Scientist: A loop tryptophan stands out at this site on our target, a PPOX class F420-dependent oxidoreductase from Chloroflexota. The binder is a nanobody, numbered sequentially along its chain.

Target: MADPWASLKGAKYISLTTFRKNGTPVPTPVWFAELDSRVVVYTLDNSGKIKRIRNNAHVELAASDARGTIQGPKLQGSASIIPAGQAQRLEAALNRKYPWKRLFNLFARIRRTPRVYLDISSAS

Starting nanobody: QVQLQESGGGLVQAGSSLRLACAATGSLSSLYAMGWYRQAPGKQRGMVAIILRSGRTFYADSVKGRFTISRDNAKNTVYLQMNSLKPEDTATYYCHAVRNLNEDSFEAFEFYWGQGTQVTVSS

Structure prediction before any mutation:
Amino acid sequence: MADPWASLKGAKYISLTTFRKNGTPVPTPVWFAELDSRVVVYTLDNSGKIKRIRNNAHVELAASDARGTIQGPKLQGSASIIPAGQAQRLEAALNRKYPWKRLFNLFARIRRTPRVYLDISSAS
Amino acid sequence: QVQLQESGGGLVQAGSSLRLACAATGSLSSLYAMGWYRQAPGKQRGMVAIILRSGRTFYADSVKGRFTISRDNAKNTVYLQMNSLKPEDTATYYCHAVRNLNEDSFEAFEFYWGQGTQVTVSS
Repeated sequence: MADPWASLKGAKYISLTTFRKNGTPVPTPVWFAELDSRVVVYTLDNSGKIKRIRNNAHVELAASDARGTIQGPKLQGSASIIPAGQAQRLEAALNRKYPWKRLFNLFARIRRTPRVYLDISSAS
Repeated sequence: QVQLQESGGGLVQAGSSLRLACAATGSLSSLYAMGWYRQAPGKQRGMVAIILRSGRTFYADSVKGRFTISRDNAKNTVYLQMNSLKPEDTATYYCHAVRNLNEDSFEAFEFYWGQGTQVTVSS
């Protein structure tokens, strides 16, 4: 059984593409971690990617650099939105991979919008 | 890309002051925070002071009241005024900058480090 996320090993960022209603792709570079053969990403509940995912759960991902330059094959996935209160394991996986994230969680507390997590399964 | 150049380190006696400067060049419009970290031999690198783009500041407990971080936006330079220096302040001081990749979302950051400047405080 091949690992559907094998091309993401060692990558610091992915380009996560969500889609508008008219099919227009919207790629953004994001931090990610792997957990139980899933890809996890966090964002804010009011972000554009959350609006798009609520309409269309299909996403694409590829390894990328910080500027969004693609460094691997485009992979297909299906995203589920997990509220922060139910996402402790997802948050822990991201914190293990990005130790500096805890420092910037303090800065994010100024925002009043709830944080949410994406749990992305392979859609081969 | 962002490049960071520290200056102002040196050898001083306890009780003295030093002012560190960190000049930033490159793609600066997306910088969210700049700051200073330090590392003594055998220790982990630790936060000293951070200043956000908003101007809000944070300090390690060990330096509160003695160190002041400030920023000159016209010069793209961050300063660390270090007063009442103690031997335990001896370390390599690193300038640090944080770029927010997706403004207003906090989904990913890119980190930059200077080469470091040595501060040595003798008793």

Colleague: That is target Trp31, which the nanobody's CDR3 loop lies against. Every structure we discuss is a model, and every binding outcome a prediction from it. Each round starts from the best design so far, which changes only when a variant beats it.

Scientist: What about Glu107→Met with Phe111→Met in CDR3? Glu107 forms a salt bridge with target Lys49 and hydrogen-bonds to Thr43 and Trp31. Phe111 rests against target Trp31, Trp100 and Phe104.

Colleague: Predicted affinity is far lower, and no reliable pose emerges. Losing the salt bridge may matter, but the aromatic ring goes too.

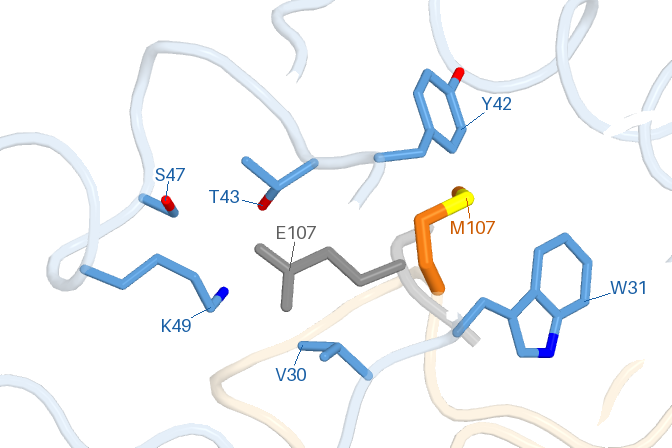
Glu107→Met near target Trp31, Thr43 and Lys49, with the old side chain gray, the new orange and target residues blue. Dashes in these pictures mark polar contacts in a single prediction; only those that persist from model to model count as bonds in the text.

Scientist: And Ser54→Asp, where the CDR2 serine has no lasting target contact?

Colleague: Predicted affinity is essentially unchanged, so serine stays. Aspartate finds no partner either.

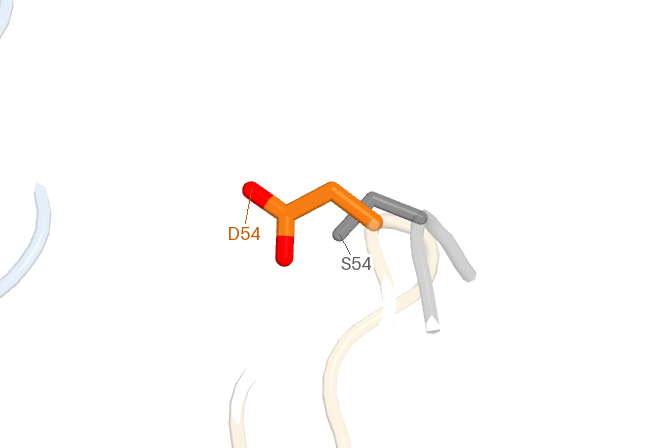
Ser54→Asp, with no target residue close enough to draw.

Scientist: Asp104→Val with Ser105→Gly? These CDR3 residues only graze target Arg111 and Leu44, respectively.

Colleague: The pair is predicted to bind much worse, with no dependable pose. Such faint contacts hardly explain that; perhaps the loop's shape suffers.

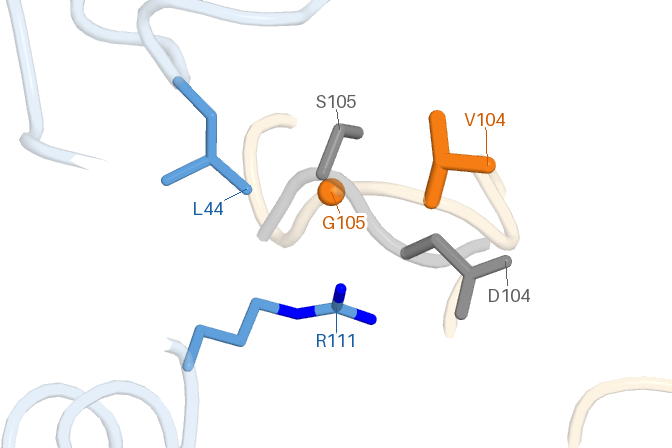
Asp104→Val and Ser105→Gly laid onto the earlier pose, near target Leu44 and Arg111.

Scientist: Leu101→Phe with Phe106→Trp? Leu101 sits against target Tyr13, Pro29 and Ala66, and Phe106 against target Arg111.

Colleague: Predicted affinity is lower, and the pose is uncertain. Both side chains grow, so either might crowd the interface.

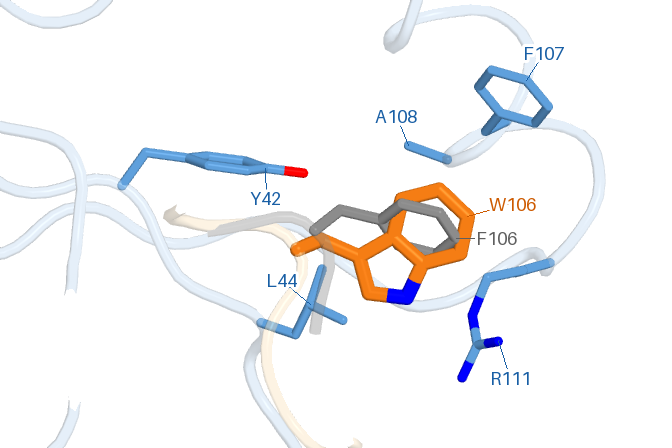
Phe106→Trp near target Leu44, Phe107 and Arg111.

Scientist: How does Glu107→Asp fare, given glutamate's links to target Trp31, Thr43 and Lys49?

Colleague: It is predicted to bind better and becomes the best design so far. Aspartate keeps those links and touches target Tyr42. Binder Asp104 gains a hydrogen bond to target Gly48's backbone, and binder Ser105 one to Lys49. The shorter acid probably lets the loop settle closer.

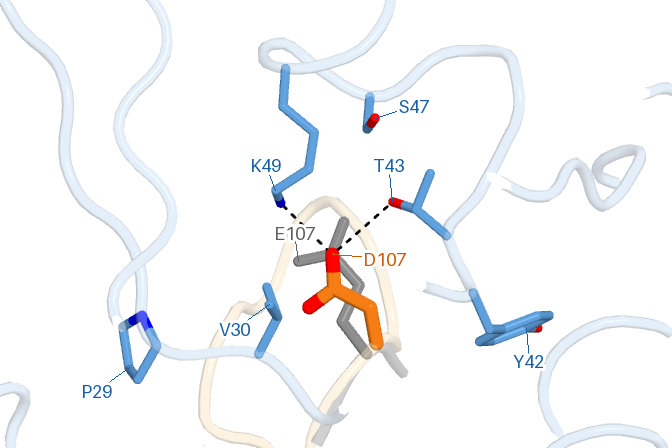
Glu107→Asp among target Tyr42, Thr43 and Lys49.

Scientist: Leu101→Ile with Asn102→Ala? Leucine touches target Tyr13, Pro29 and Ala66, while asparagine touches Thr28 and hydrogen-bonds to Pro29's backbone.

Colleague: Predicted affinity is lower. Isoleucine keeps leucine's partners, but alanine holds none, and binder Asp104 loses its bond to Gly48. The missing amide is a plausible cause, though not isolated.

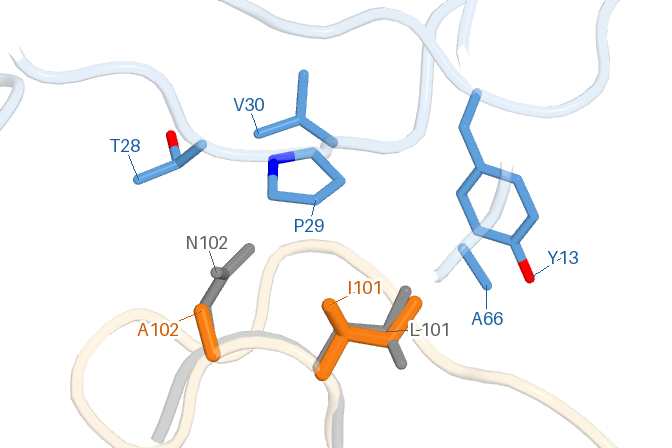
Leu101→Ile and Asn102→Ala near target Tyr13, Thr28, Pro29 and Ala66.

Scientist: Phe106→Tyr with Phe111→Gln? Phe106 now contacts target Leu44, Phe107 and Arg111, and Phe111 contacts target Trp31, Trp100 and Phe104.

Colleague: Predicted affinity is higher, so both join Asp107 in the best design so far. Tyr106 lies against target Leu44 and Ala108, its backbone hydrogen-bonding to Tyr42 and Arg115. Gln111 keeps Trp100 and Phe104, and binder Tyr32 gains a hydrogen bond to target Ala108's backbone. The added bonds may explain it, but neither substitution earns credit alone.

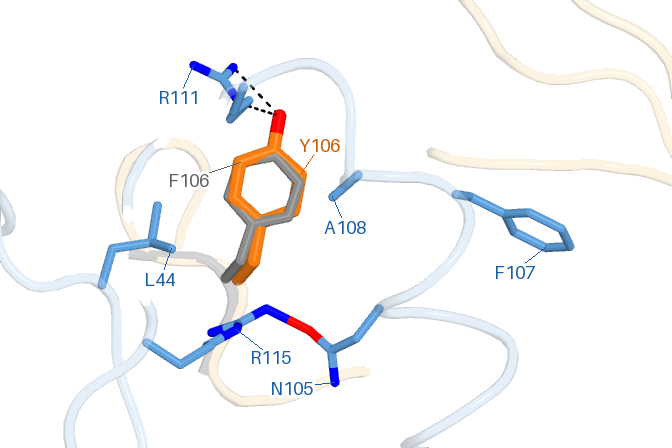
Phe106→Tyr near target Leu44, Ala108 and Arg115.

Scientist: Arg56→Leu in CDR2, with Ser105→Tyr? Arginine brushes target Arg109, and serine hydrogen-bonds to target Lys49.

Colleague: This variant is predicted to bind far worse. Leucine reaches target Ile110, but tyrosine finds no stable partner, and binder Tyr32 loses its bond to Ala108. A bulky ring may not fit where serine did.

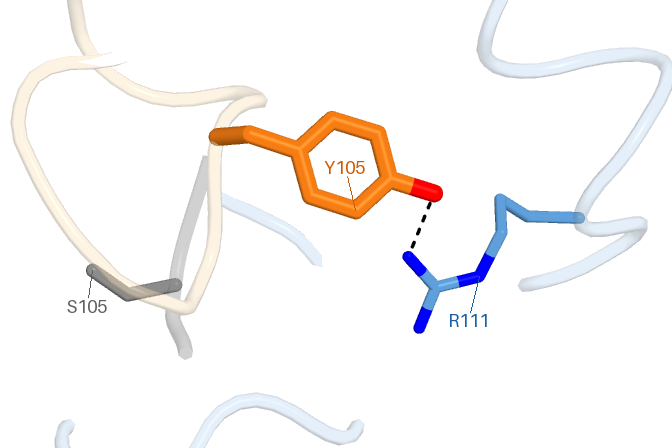
Ser105→Tyr near target Arg111, with the old binder laid onto the new pose.

Scientist: Asp107→Asn with Phe109→Asn? Aspartate pairs with target Lys49. Phe109 presses on target Trp31 and Phe104, its backbone bonding to Tyr13 and Trp31.

Colleague: Predicted affinity is much lower, without a trustworthy pose. A charge and a hydrophobic ring vanish together, and either could matter.

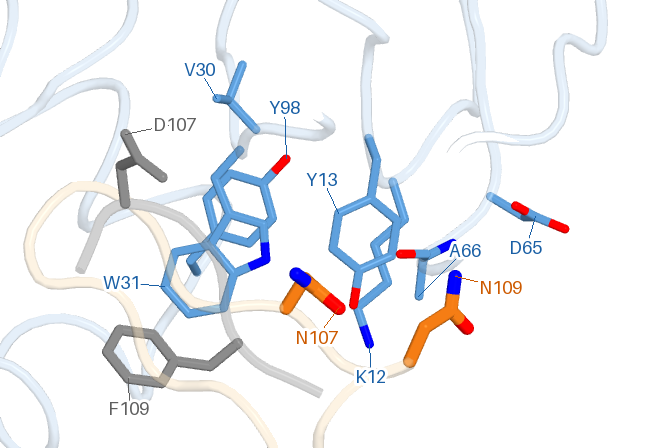
Asp107→Asn and Phe109→Asn laid onto the earlier pose, near target Tyr13, Val30 and Trp31.

Scientist: Val98→Met, where the CDR3 valine touches target Phe104?

Colleague: That is predicted to bind worse. Methionine adds target Leu103, but binder Ile50 and Phe58 lose target Phe107, and Tyr32's bond to Ala108 goes. The longer chain may nudge the nanobody off that helix.

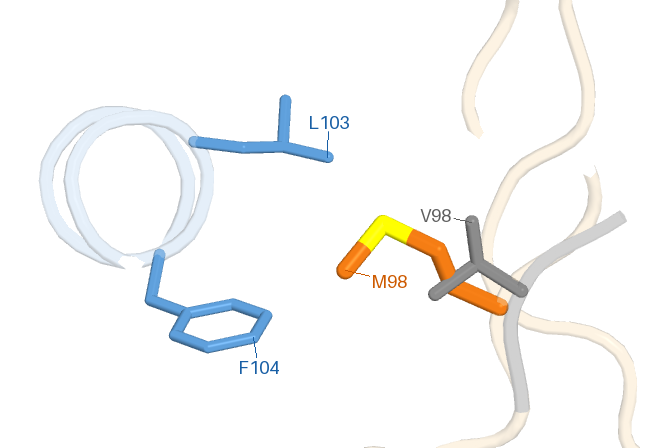
Val98→Met beside target Leu103 and Phe104.

Scientist: Ser29→Phe in CDR1, with Arg56→Leu? Serine has no regular partner, and arginine just skims target Arg109.

Colleague: Predicted affinity is far lower. Neither new residue holds a contact, and binder Tyr32 loses target Phe107 and Ala108. Both poor variants containing Leu56 carry another substitution, so the cause stays unclear.

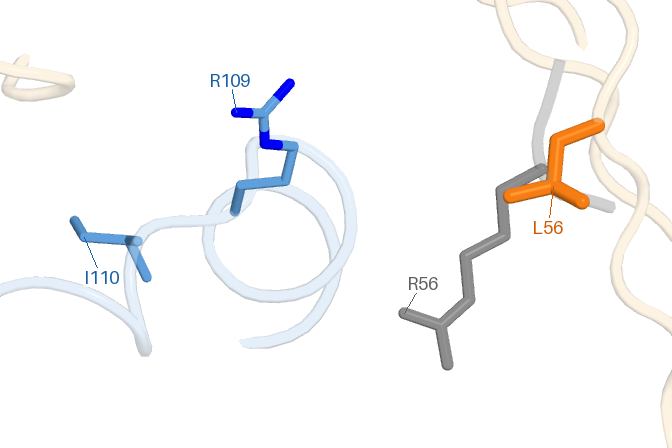
Arg56→Leu near target Arg109 and Ile110.

Scientist: Ile50→Leu in CDR2, with Asn102→Thr? Isoleucine leans on target Phe107, and asparagine bonds to target Pro29's backbone.

Colleague: Together they are predicted to bind much worse. Leucine only grazes target Leu103 and Leu106, while threonine touches Thr28 without the hydrogen bond. Both original contacts seem to depend on side-chain shape.

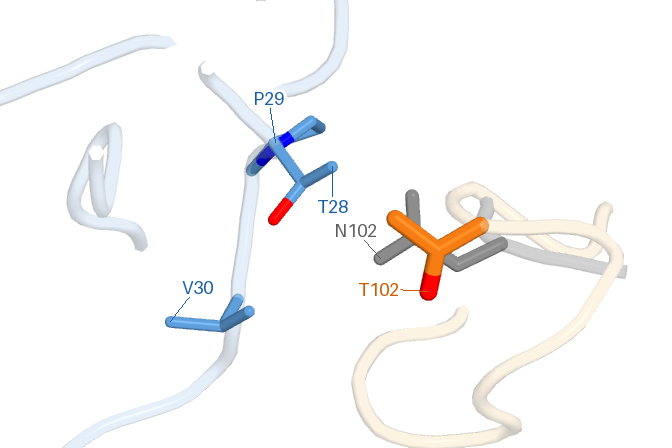
Asn102→Thr near target Thr28, Pro29 and Val30.

Scientist: Arg99→Asn? This CDR3 arginine now has no persistent target contact.

Colleague: Predicted affinity is lower. Asparagine has none either. Binder Glu110 gains a salt bridge with target Arg67, while Tyr32 loses its bond to Ala108. The contacts give no clear explanation.

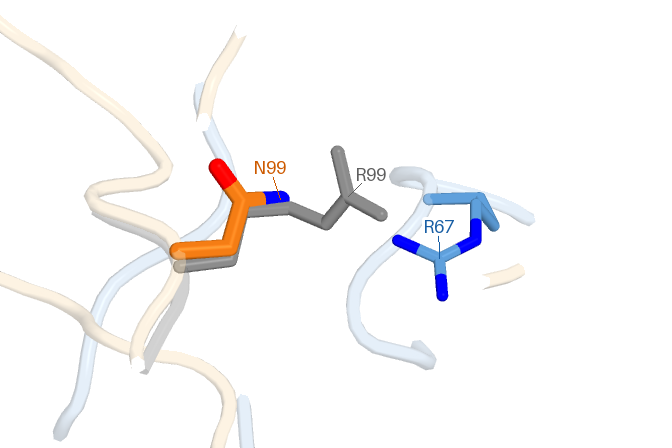
Arg99→Asn near target Arg67.

Scientist: Tyr106→Leu with Glu110→Ile? Tyrosine touches target Leu44 and Ala108, with backbone bonds to Tyr42 and Arg115. Glutamate touches target Ala66.

Colleague: The variant is predicted to bind worse. Isoleucine keeps Ala66, and leucine adds target Phe104 and Phe107, but both backbone bonds disappear. The extra nonpolar contact may come at the cost of loop placement.

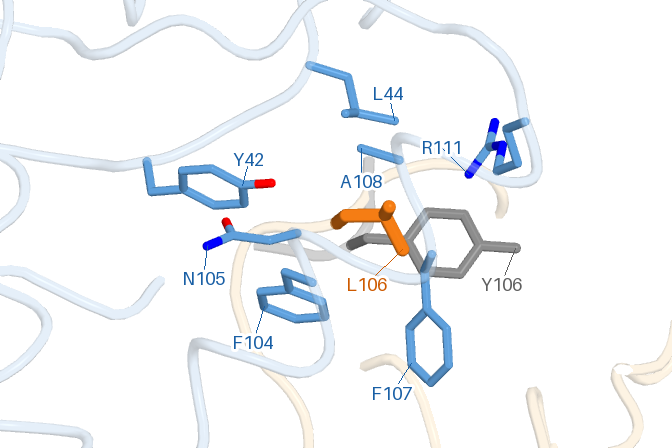
Tyr106→Leu among target Tyr42, Leu44, Phe104 and Phe107.

Scientist: Asp107→Thr alone? Aspartate links to target Trp31, Thr43 and Lys49.

Colleague: Predicted affinity is far lower. Threonine keeps the backbone bond with Trp31 but loses the Thr43 hydrogen bond and the Lys49 salt bridge. This polar spot apparently needs a carboxylate, consistent with the methionine and asparagine variants.

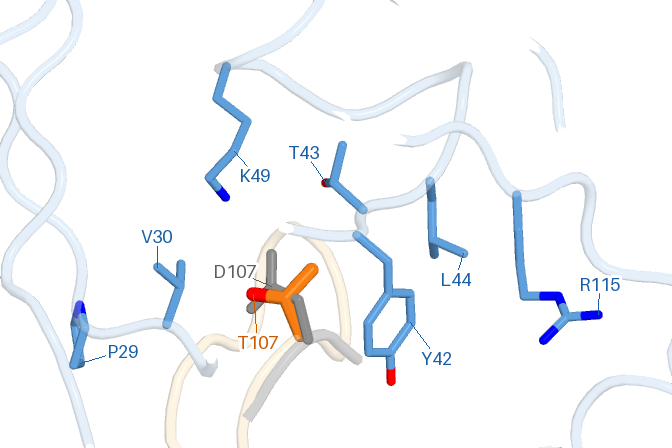
Asp107→Thr near target Tyr42, Thr43 and Lys49.

Scientist: Ser105→Arg, replacing the serine bonded to target Lys49?

Colleague: It is predicted to bind far worse. Arginine loses that bond and sits near target Arg111, while binder Asp107 loses its backbone bond with Trp31. Repulsion and bulk probably displace the loop.

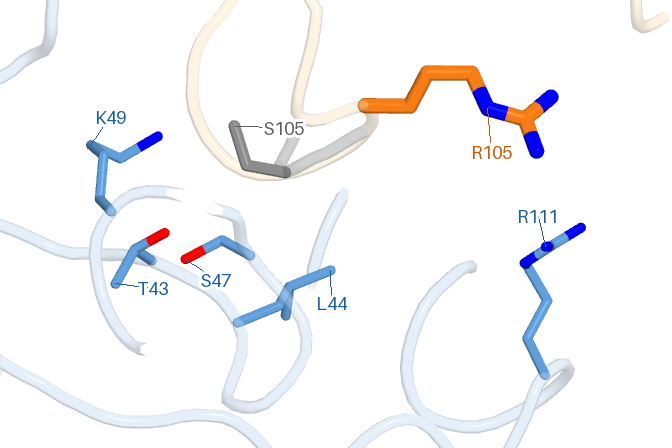
Ser105→Arg near target Lys49 and Arg111.

Scientist: Phe109→Ile? The ring meets target Trp31 and Phe104, and the backbone bonds to Tyr13 and Trp31.

Colleague: Predicted affinity is lower. Isoleucine keeps both nonpolar contacts and adds target Trp100, but loses the backbone bond to Trp31. A flat ring likely suits these aromatics better than a branched chain.

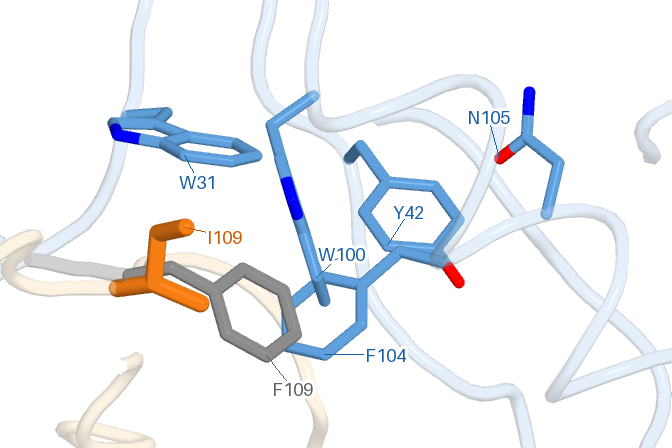
Phe109→Ile among target Trp31, Trp100 and Phe104.

Scientist: Which design comes out best overall?

Colleague: The one carrying Glu107→Asp, Phe106→Tyr and Phe111→Gln. It is predicted to bind far better than the start, with moderate confidence in the modeled interface.

Its sequence is: QVQLQESGGGLVQAGSSLRLACAATGSLSSLYAMGWYRQAPGKQRGMVAIILRSGRTFYADSVKGRFTISRDNAKNTVYLQMNSLKPEDTATYYCHAVRNLNEDSYDAFEQYWGQGTQVTVSS

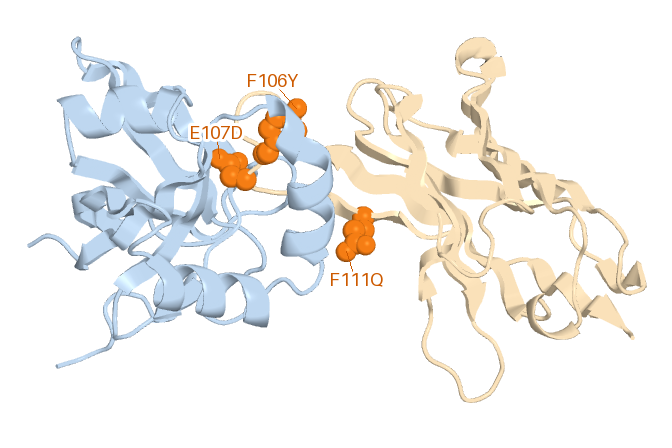
The whole final complex, target pale blue and binder pale orange, with side chains that differ from the start as orange spheres.

Scientist: So what does this target want from a binder?

Colleague: The predictions favor a CDR3 whose backbone bonds to target Trp31, with a short acid at binder position 107 facing Thr43 and Lys49. They favor small, polar Ser105 beside it, Asn102 reaching target Pro29, and aromatic Phe109 against target Trp31 and Phe104. Tyr106 and Gln111 are supported as a pair.

On the target's helical surface, they favor compact binder Val98 against Phe104, with binder Tyr32, Ile50 and Phe58 around Phe107. They argue against removing the acid at 107, putting bulk or positive charge at 105, or trading hydrogen bonds for extra nonpolar contact.